Substitutions in a minibinder against OHCU decarboxylase

The target is OHCU decarboxylase from Streptomyces canus, an enzyme of uric acid breakdown. The site is largely helical and mixes aromatic and aliphatic side chains with polar and charged ones. The binder is a minibinder of 92 residues.

Target sequence: MGSPSSSTTRSGACSSTSPPDTSRAEQDRALCQAYAACYHWLEAGTPAHHGRGEYTIAQTAPAMGRPQVAAHHAPRYAELIAEHPDDFTDWDRAFATEVRARTAAATGTPDARELKARAQRLADRLADPHAREVVQDRLDRGPWFTREGQPDATGPTE

Starting binder: MSEEYLKIAKKLIDKIYDKALEKAQKDPSPANISQLGNISIVRATFLSADEDPPDLDPSDPESVAKYIEKQQVKFFPDSGYLTLEEILEYIK

Structure prediction before any mutation:
């Protein structure tokens, strides 16, 4: 990991690897903590709680340099919504799409921009203004496509 | 420097998470598990941010507590949302 000199937020062509200022032990601890929250949801929670456990893992894993872990968990939130639609709200649907978009961006898959645009449309259609504000705040938070390694779907611009 | 300030804020957020986890381990009620889930999402949000929050003063525990309180996501009415008072108690 040692980049030359200050090792500040370099970040360039960030693949889906870890943030540079977090030790391996801290990364492991953060991921274990996310799984512990998910475990407790499974013990006592509703399908909505289970979906939020999946969301928590999928948000934590890319930040800890493990975006492939997020690839396993982000779709599970959408699956739970499909299996138990009456237990979820429209902003759960927006969050599920937002975290899938984040996972796609972190793993460099080509549908990340479309998924983010879909999450934005879902947020715009939320009837509750407070719900719109909360989901919009998530969409406004990076990281998204500011790194050079993020595909733009087509090579160089025309 | 913002990295030093964010390290201090992270330490306080980790302390709040550890308290929520301890509470859920001792009493795994839906309320305690919901509080843990909310703080887990706040922590993941903070760890994944690519810019410093502009109005966070990491040297001021009240500023950190207000930031954490505002970042919680309340997915349903009985979510374990931690109030500002509860967060301040956790970071003492």

All structures and binding outcomes here are computed predictions, not measurements. Each round alters the running best, which at first is the starting binder, and is compared with it.

How does S48D affect the binder compared with the running best? It probably underperforms, and is dropped. Binder S48, on helix 2, only grazes the target's A63, G142 and P143. With aspartate there, no reliable binding arrangement emerges. A charge may be hard to accommodate beside these uncharged residues, though there are no new contacts to confirm that.

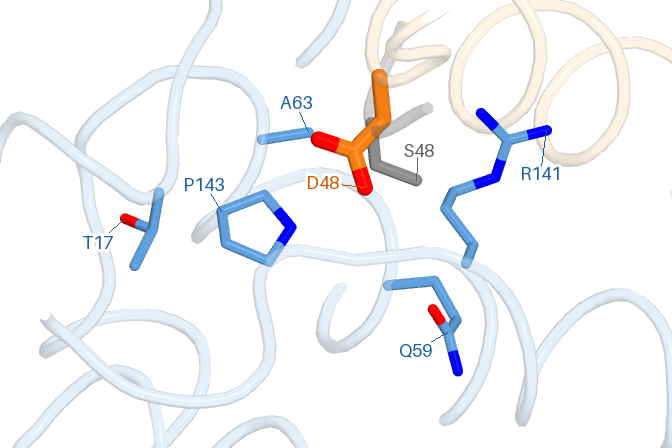
S48D near target Q59, A63, R141 and P143, with the old side chain gray, the new one orange and target residues blue. These views use one predicted model apiece and draw its polar contacts as dashes; the description keeps to bonds found in a majority of the models.

Would the A24S variant be preferred for engaging the target? No, the running best is predicted to bind better and stays. Binder A24, on helix 1, just brushes target H40, and the serine variant cannot be placed with confidence. So faint a contact does not explain the loss, although serine's lower preference for helices could contribute.

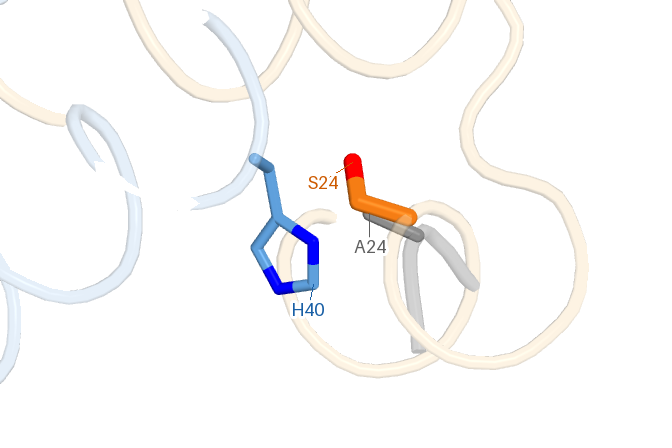
A24S beside target H40.

Is Y17F worth making? Not for binding, as no change is expected, so tyrosine stays. Binder Y17, on helix 1, lies against target Q33 and hydrogen bonds to its backbone. Phenylalanine keeps the packing but lacks the hydroxyl for the bond, and binder F76 also loses contact with target A48. The hydroxyl appears dispensable.

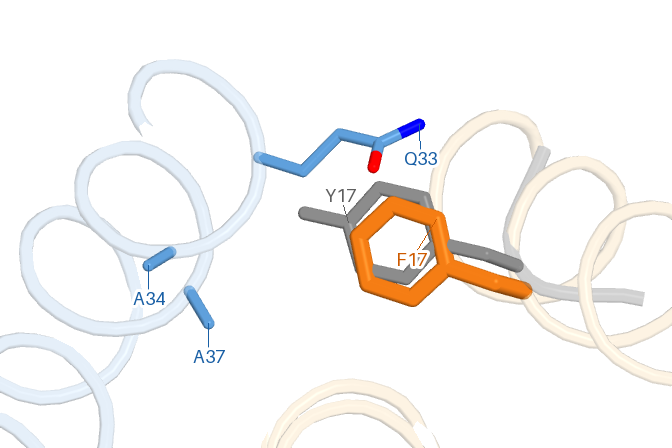
Y17F with target Q33, A34 and A37.

Is Q25N bad news for binding? It is predicted to be neither good nor bad, and is not kept. Binder Q25, on helix 1, hardly reaches target H40, whereas asparagine rests against it and forms a hydrogen bond. Meanwhile binder A44 loses its packing on target T60. A new hydrogen bond need not bring a net gain, perhaps because both partners give up bonds to water to make it.

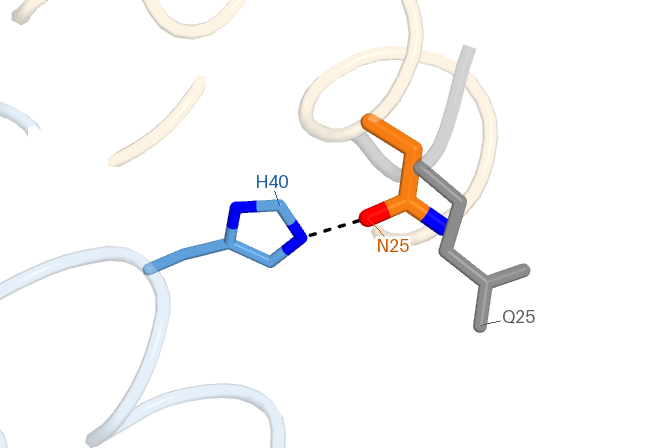
Q25N beside target H40.

Is F75W a gain-of-affinity substitution? No, predicted affinity falls, and phenylalanine stays. Binder F75 sits in a loop and nestles against target R52 and F95. The tryptophan variant has no dependable modelled placement, which suggests that the larger ring system does not fit this space.

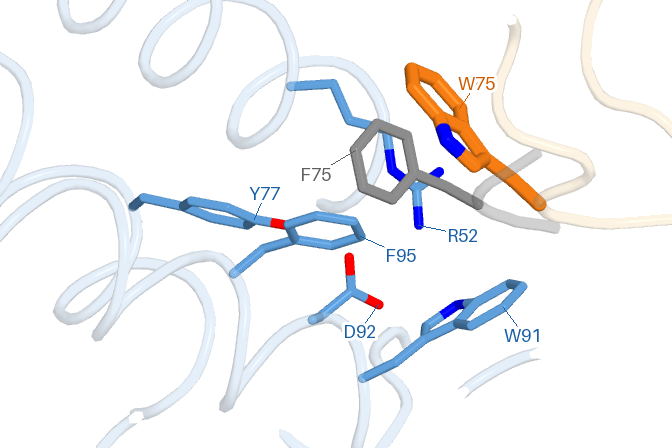
F75W, overlaid on the earlier design's pose, among target R52, Y77, W91, D92 and F95.

How do A44L and T45E together compare with the running best? The pair probably underperforms, and neither is kept. On binder helix 2, A44 lies against target Q59 and T60, while T45 hydrogen bonds to target R138 and leans on R141. The double variant finds no convincing position on the target. Leucine might crowd a close approach, or glutamate might sit poorly, but their effects cannot be separated.

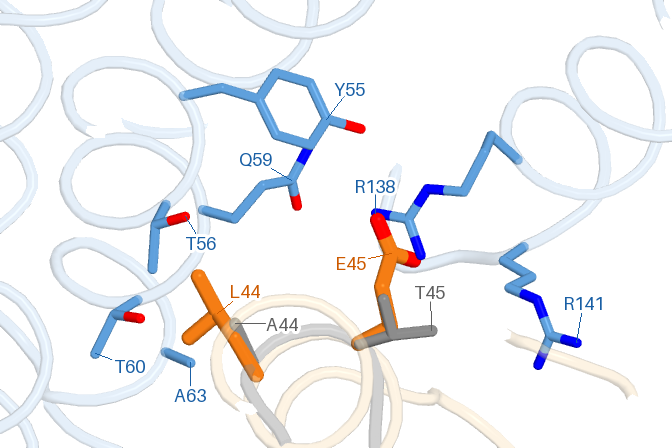
A44L and T45E, overlaid on the earlier design's pose, near target Q59, T60, R138 and R141.

Would the K10L variant be preferred for engaging the target? Yes, it is predicted to bind far better and becomes the running best. Binder K10, on helix 1, forms a salt bridge with target E26, and leucine packs against that residue instead. Binder D14 now makes a salt bridge with target R29 and a hydrogen bond to Q33. Binder S40 also settles against target Q33, while binder R43 loses its hydrogen bond there. An exposed salt bridge is often worth little, and leucine may seat the helix better by covering the carbon stem of the glutamate.

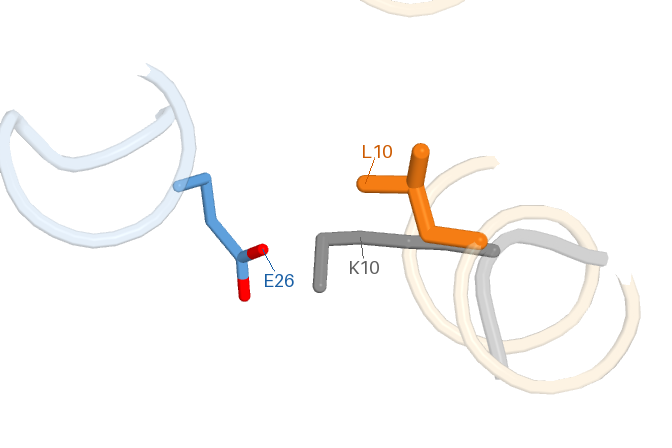
K10L at target E26, with the old binder overlaid on the new pose.

Is T45D worth making? Probably, yes: a gain in binding is predicted, and it joins K10L in the running best. With leucine at position 10, binder T45 no longer holds a consistent contact with the target. Aspartate forms salt bridges with target R138 and R141 and packs against R141, so the gain plausibly comes from placing a negative charge between arginines. In the binder's loop, V73 also meets target V134, the K74 backbone hydrogen bonds to target H130, and D78 hydrogen bonds to target H49.

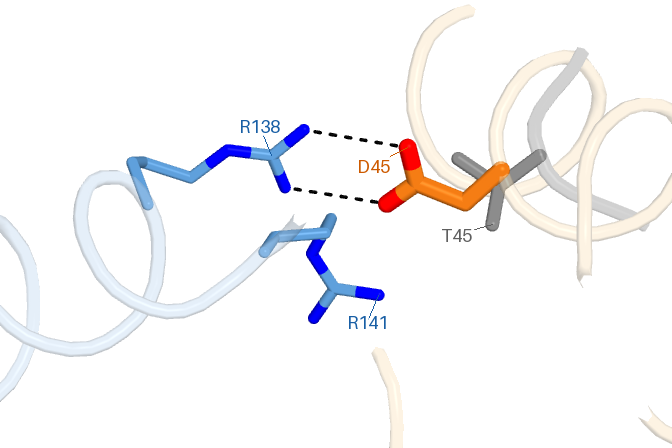
T45D with target R138 and R141.

Is S48A bad news for binding? The prediction is neither good nor bad, so serine stays. Both serine and alanine at this binder position only skim target A63 and M64, and a new contact between binder L21 and target H40 brings no evident benefit. Taken with S48D, this suggests that the position tolerates small, neutral side chains without needing a hydroxyl.

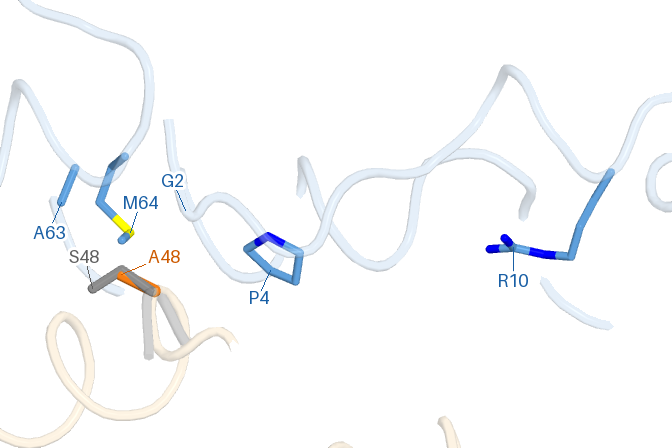
S48A with target residues including A63 and M64.

Is Y17Q a gain-of-affinity substitution? No, predicted affinity drops sharply, and it is discarded. Like tyrosine, glutamine packs against target Q33 and hydrogen bonds to it, but the binder shifts. Binder L10 leaves target E26, and binder D14 and S40 lose their contacts with target Q33. Binder D18 picks up target R29 and Q33, and binder I41 meets target Y55, evidently without making up the loss. Since phenylalanine is tolerated here, the aromatic ring seems to be what keeps helix 1 in place.

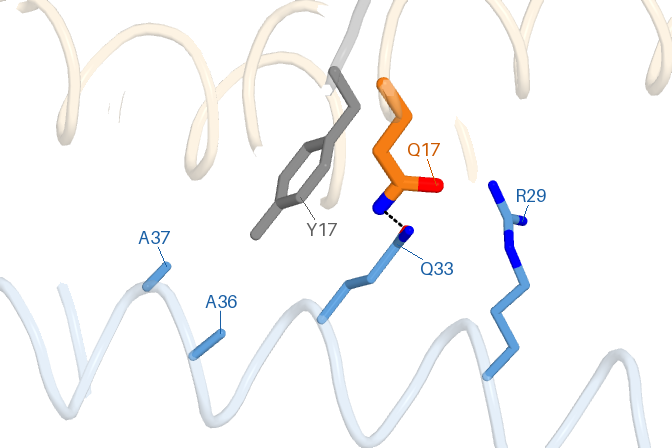
Y17Q with target R29, Q33, A36 and A37.

How does L36A affect the binder compared with the running best? It probably underperforms by a wide margin, so leucine stays. Binder L36, on helix 2, covers target A37, which alanine scarcely reaches. The binder moves, bringing its I41 onto target Y55, while its A44, V73 and K74 lose target M64, V134 and H130, respectively. The small target alanine seems to need a large hydrophobic partner to fill the space above it.

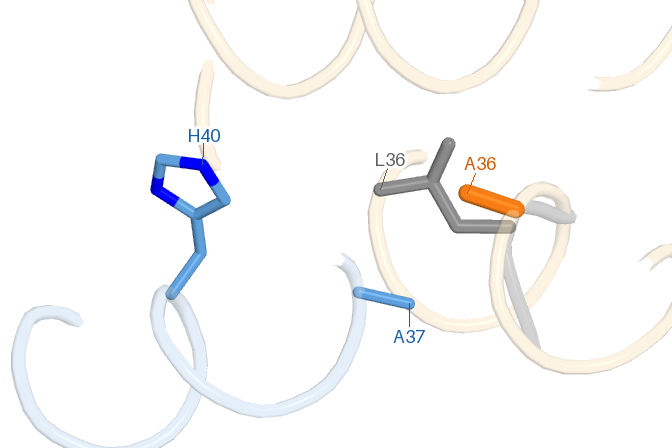
L36A with target A37 and H40.

Would a variant with both I33N and F76K be preferred for engaging the target? No, the running best is predicted to bind far better, and both are dropped. Binder I33, on helix 2, rests on target H40 and W41, and binder F76, in the loop, rests on target R52 and F95. The variant yields no trustworthy complex. Both substitutions put polar groups where hydrophobic ones meet rings, and lysine may also be repelled by R52, but neither can be blamed alone.

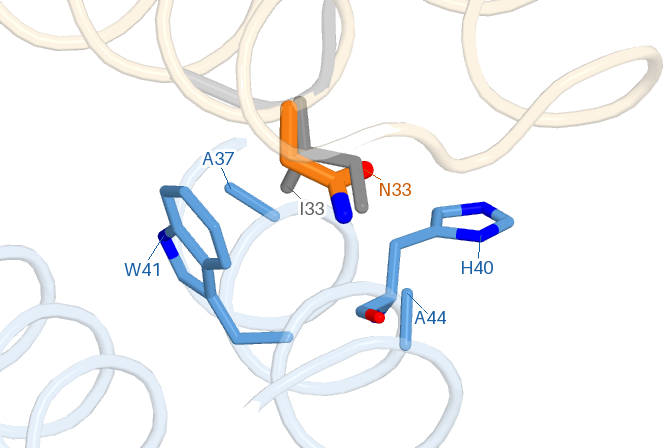
I33N, overlaid on the earlier design's pose, near target A37, H40, W41 and A44.

Are G37T and F76M worth making together? Probably, yes: binding is predicted to improve, and both enter the running best. Binder G37, on helix 2, makes only glancing contact with target A37 and T56, whereas threonine hydrogen bonds to target W41 and packs against T56. At binder position 76, methionine trades phenylalanine's contacts with target R52 and F95 for packing on W91. Binder S40 gains a hydrogen bond to the backbone of target A34, while binder I41, R43 and A44 lose their packing on target T56, A30 and M64, respectively. Threonine may fill a gap and flexible methionine may suit the tryptophan face, but the credit belongs to the pair.

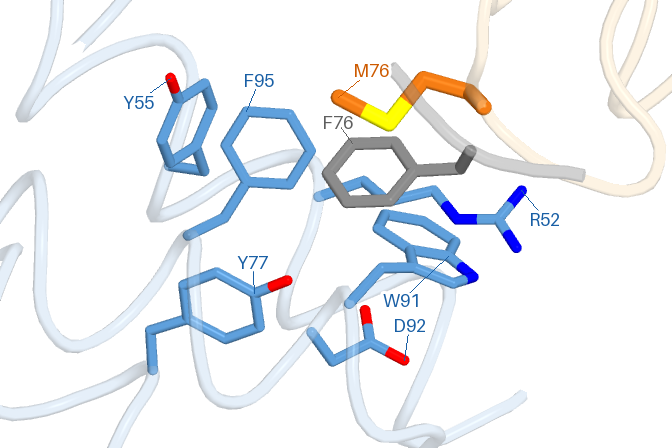
F76M among target R52, Y55, Y77, W91, D92 and F95.

Is S40V bad news for binding? It is expected to be neither good nor bad, and serine stays. Binder S40, on helix 2, touches target Q33 and hydrogen bonds to the backbone of A34, whereas valine simply packs against both. Binder I41 and A44 gain target Q59 and M64, but binder Y17 loses its hydrogen bond and binder F75 leaves target F95. The gains and losses appear to cancel.

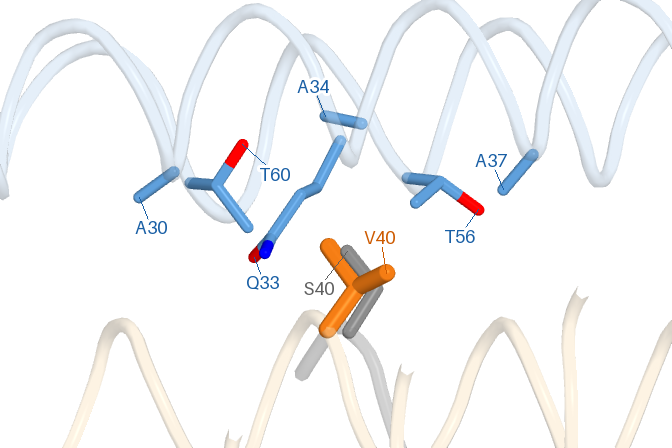
S40V among target A30, Q33, A34, A37, T56 and T60.

Is D45W a gain-of-affinity substitution? No, it reduces predicted affinity and is not kept. Tryptophan still lies against target R141 but cannot make aspartate's salt bridges with R138 and R141. Binder K7 gains target T22, while binder P77 loses target W91. A ring against arginine seems a poor exchange for an opposite charge.

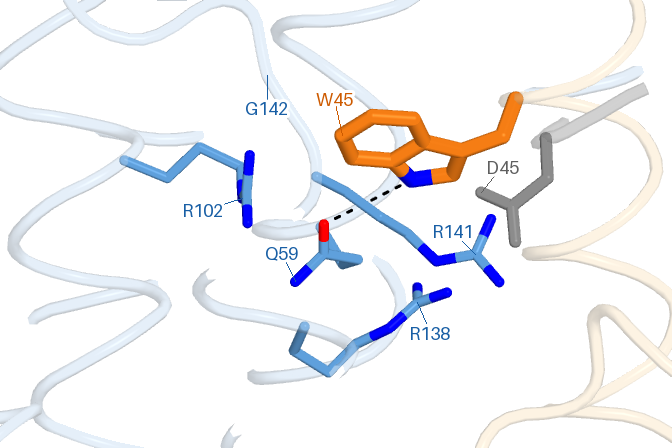
D45W near target Q59, R102, R138, R141 and G142.

How does D45Y compare with the running best? It probably underperforms, so aspartate stays. Tyrosine gives up the salt bridges with target R138 and R141, and instead packs against and hydrogen bonds to target Q59 and R102. Binder I41 gains target Y55 and Q59, binder S48 gains target A63, and binder F75 loses target F95. The added contacts apparently do not replace the charge pairing.

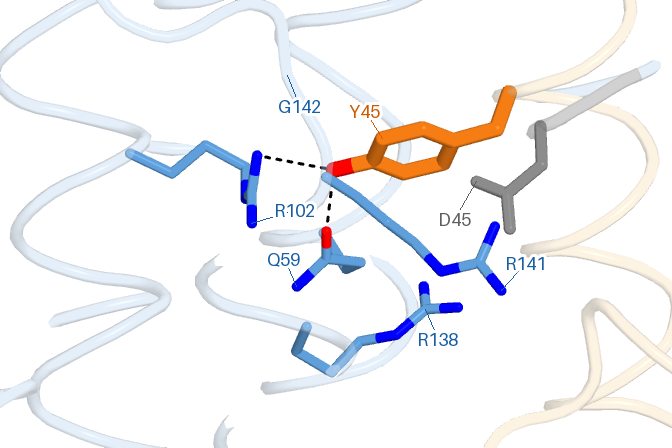
D45Y near target Q59, R102, R138, R141 and G142.

Would Y17F be preferred on the present running best? No, neither is predicted to bind better, and tyrosine remains. The ring again stays against target Q33 without the backbone hydrogen bond. Binder I41, R43 and A44 pick up target Q59, A30 and M64, while binder S40 loses its bond to target A34. In this setting too, the hydroxyl seems optional.

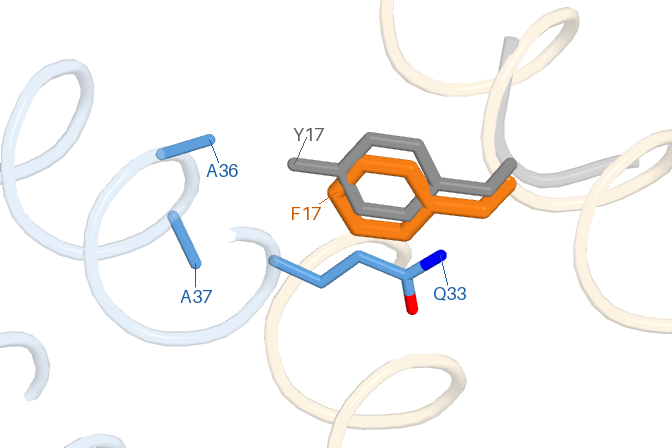
Y17F with target Q33, A36 and A37.

The best design overall carries K10L, G37T, T45D and F76M. It is predicted to bind far better than the starting binder, and its interface is modelled with confidence.

Final binder: MSEEYLKIALKLIDKIYDKALEKAQKDPSPANISQLTNISIVRADFLSADEDPPDLDPSDPESVAKYIEKQQVKFMPDSGYLTLEEILEYIK

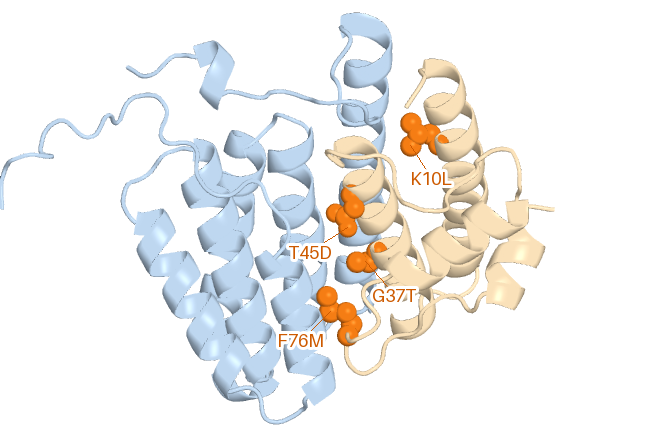
The final complex, with the target pale blue, the binder pale orange and side chains that differ from the start as orange spheres.

What does this target want from a binder? On binder helix 1, the predictions favor leucine over lysine at position 10, against target E26, with binder D14 pairing with target R29. They also favor an aromatic ring, tyrosine or phenylalanine, at position 17 against target Q33. On helix 2, they favor a large hydrophobic side chain at 36 over target A37, and aspartate at 45 between target R138 and R141. In the loop, they favor phenylalanine at 75, which finishes among target W91, F95 and V134. Binder T37, at target W41 and T56, and binder M76, at target W91, are supported as a pair. Binder I33 against target H40 and W41, and binder A44 against target T60, are sensible to keep, though neither is tested alone.

The predictions leave room for asparagine at binder position 25, valine at 40 and alanine at 48. They disfavor glutamine at 17, serine at 24, alanine at 36, tryptophan or tyrosine at 45, aspartate at 48 and tryptophan at 75, along with the pairs A44L with T45E and I33N with F76K. Overall, they favor well-fitted packing and a negative charge at the target's arginine pair over simply adding bulk or hydrogen bonds.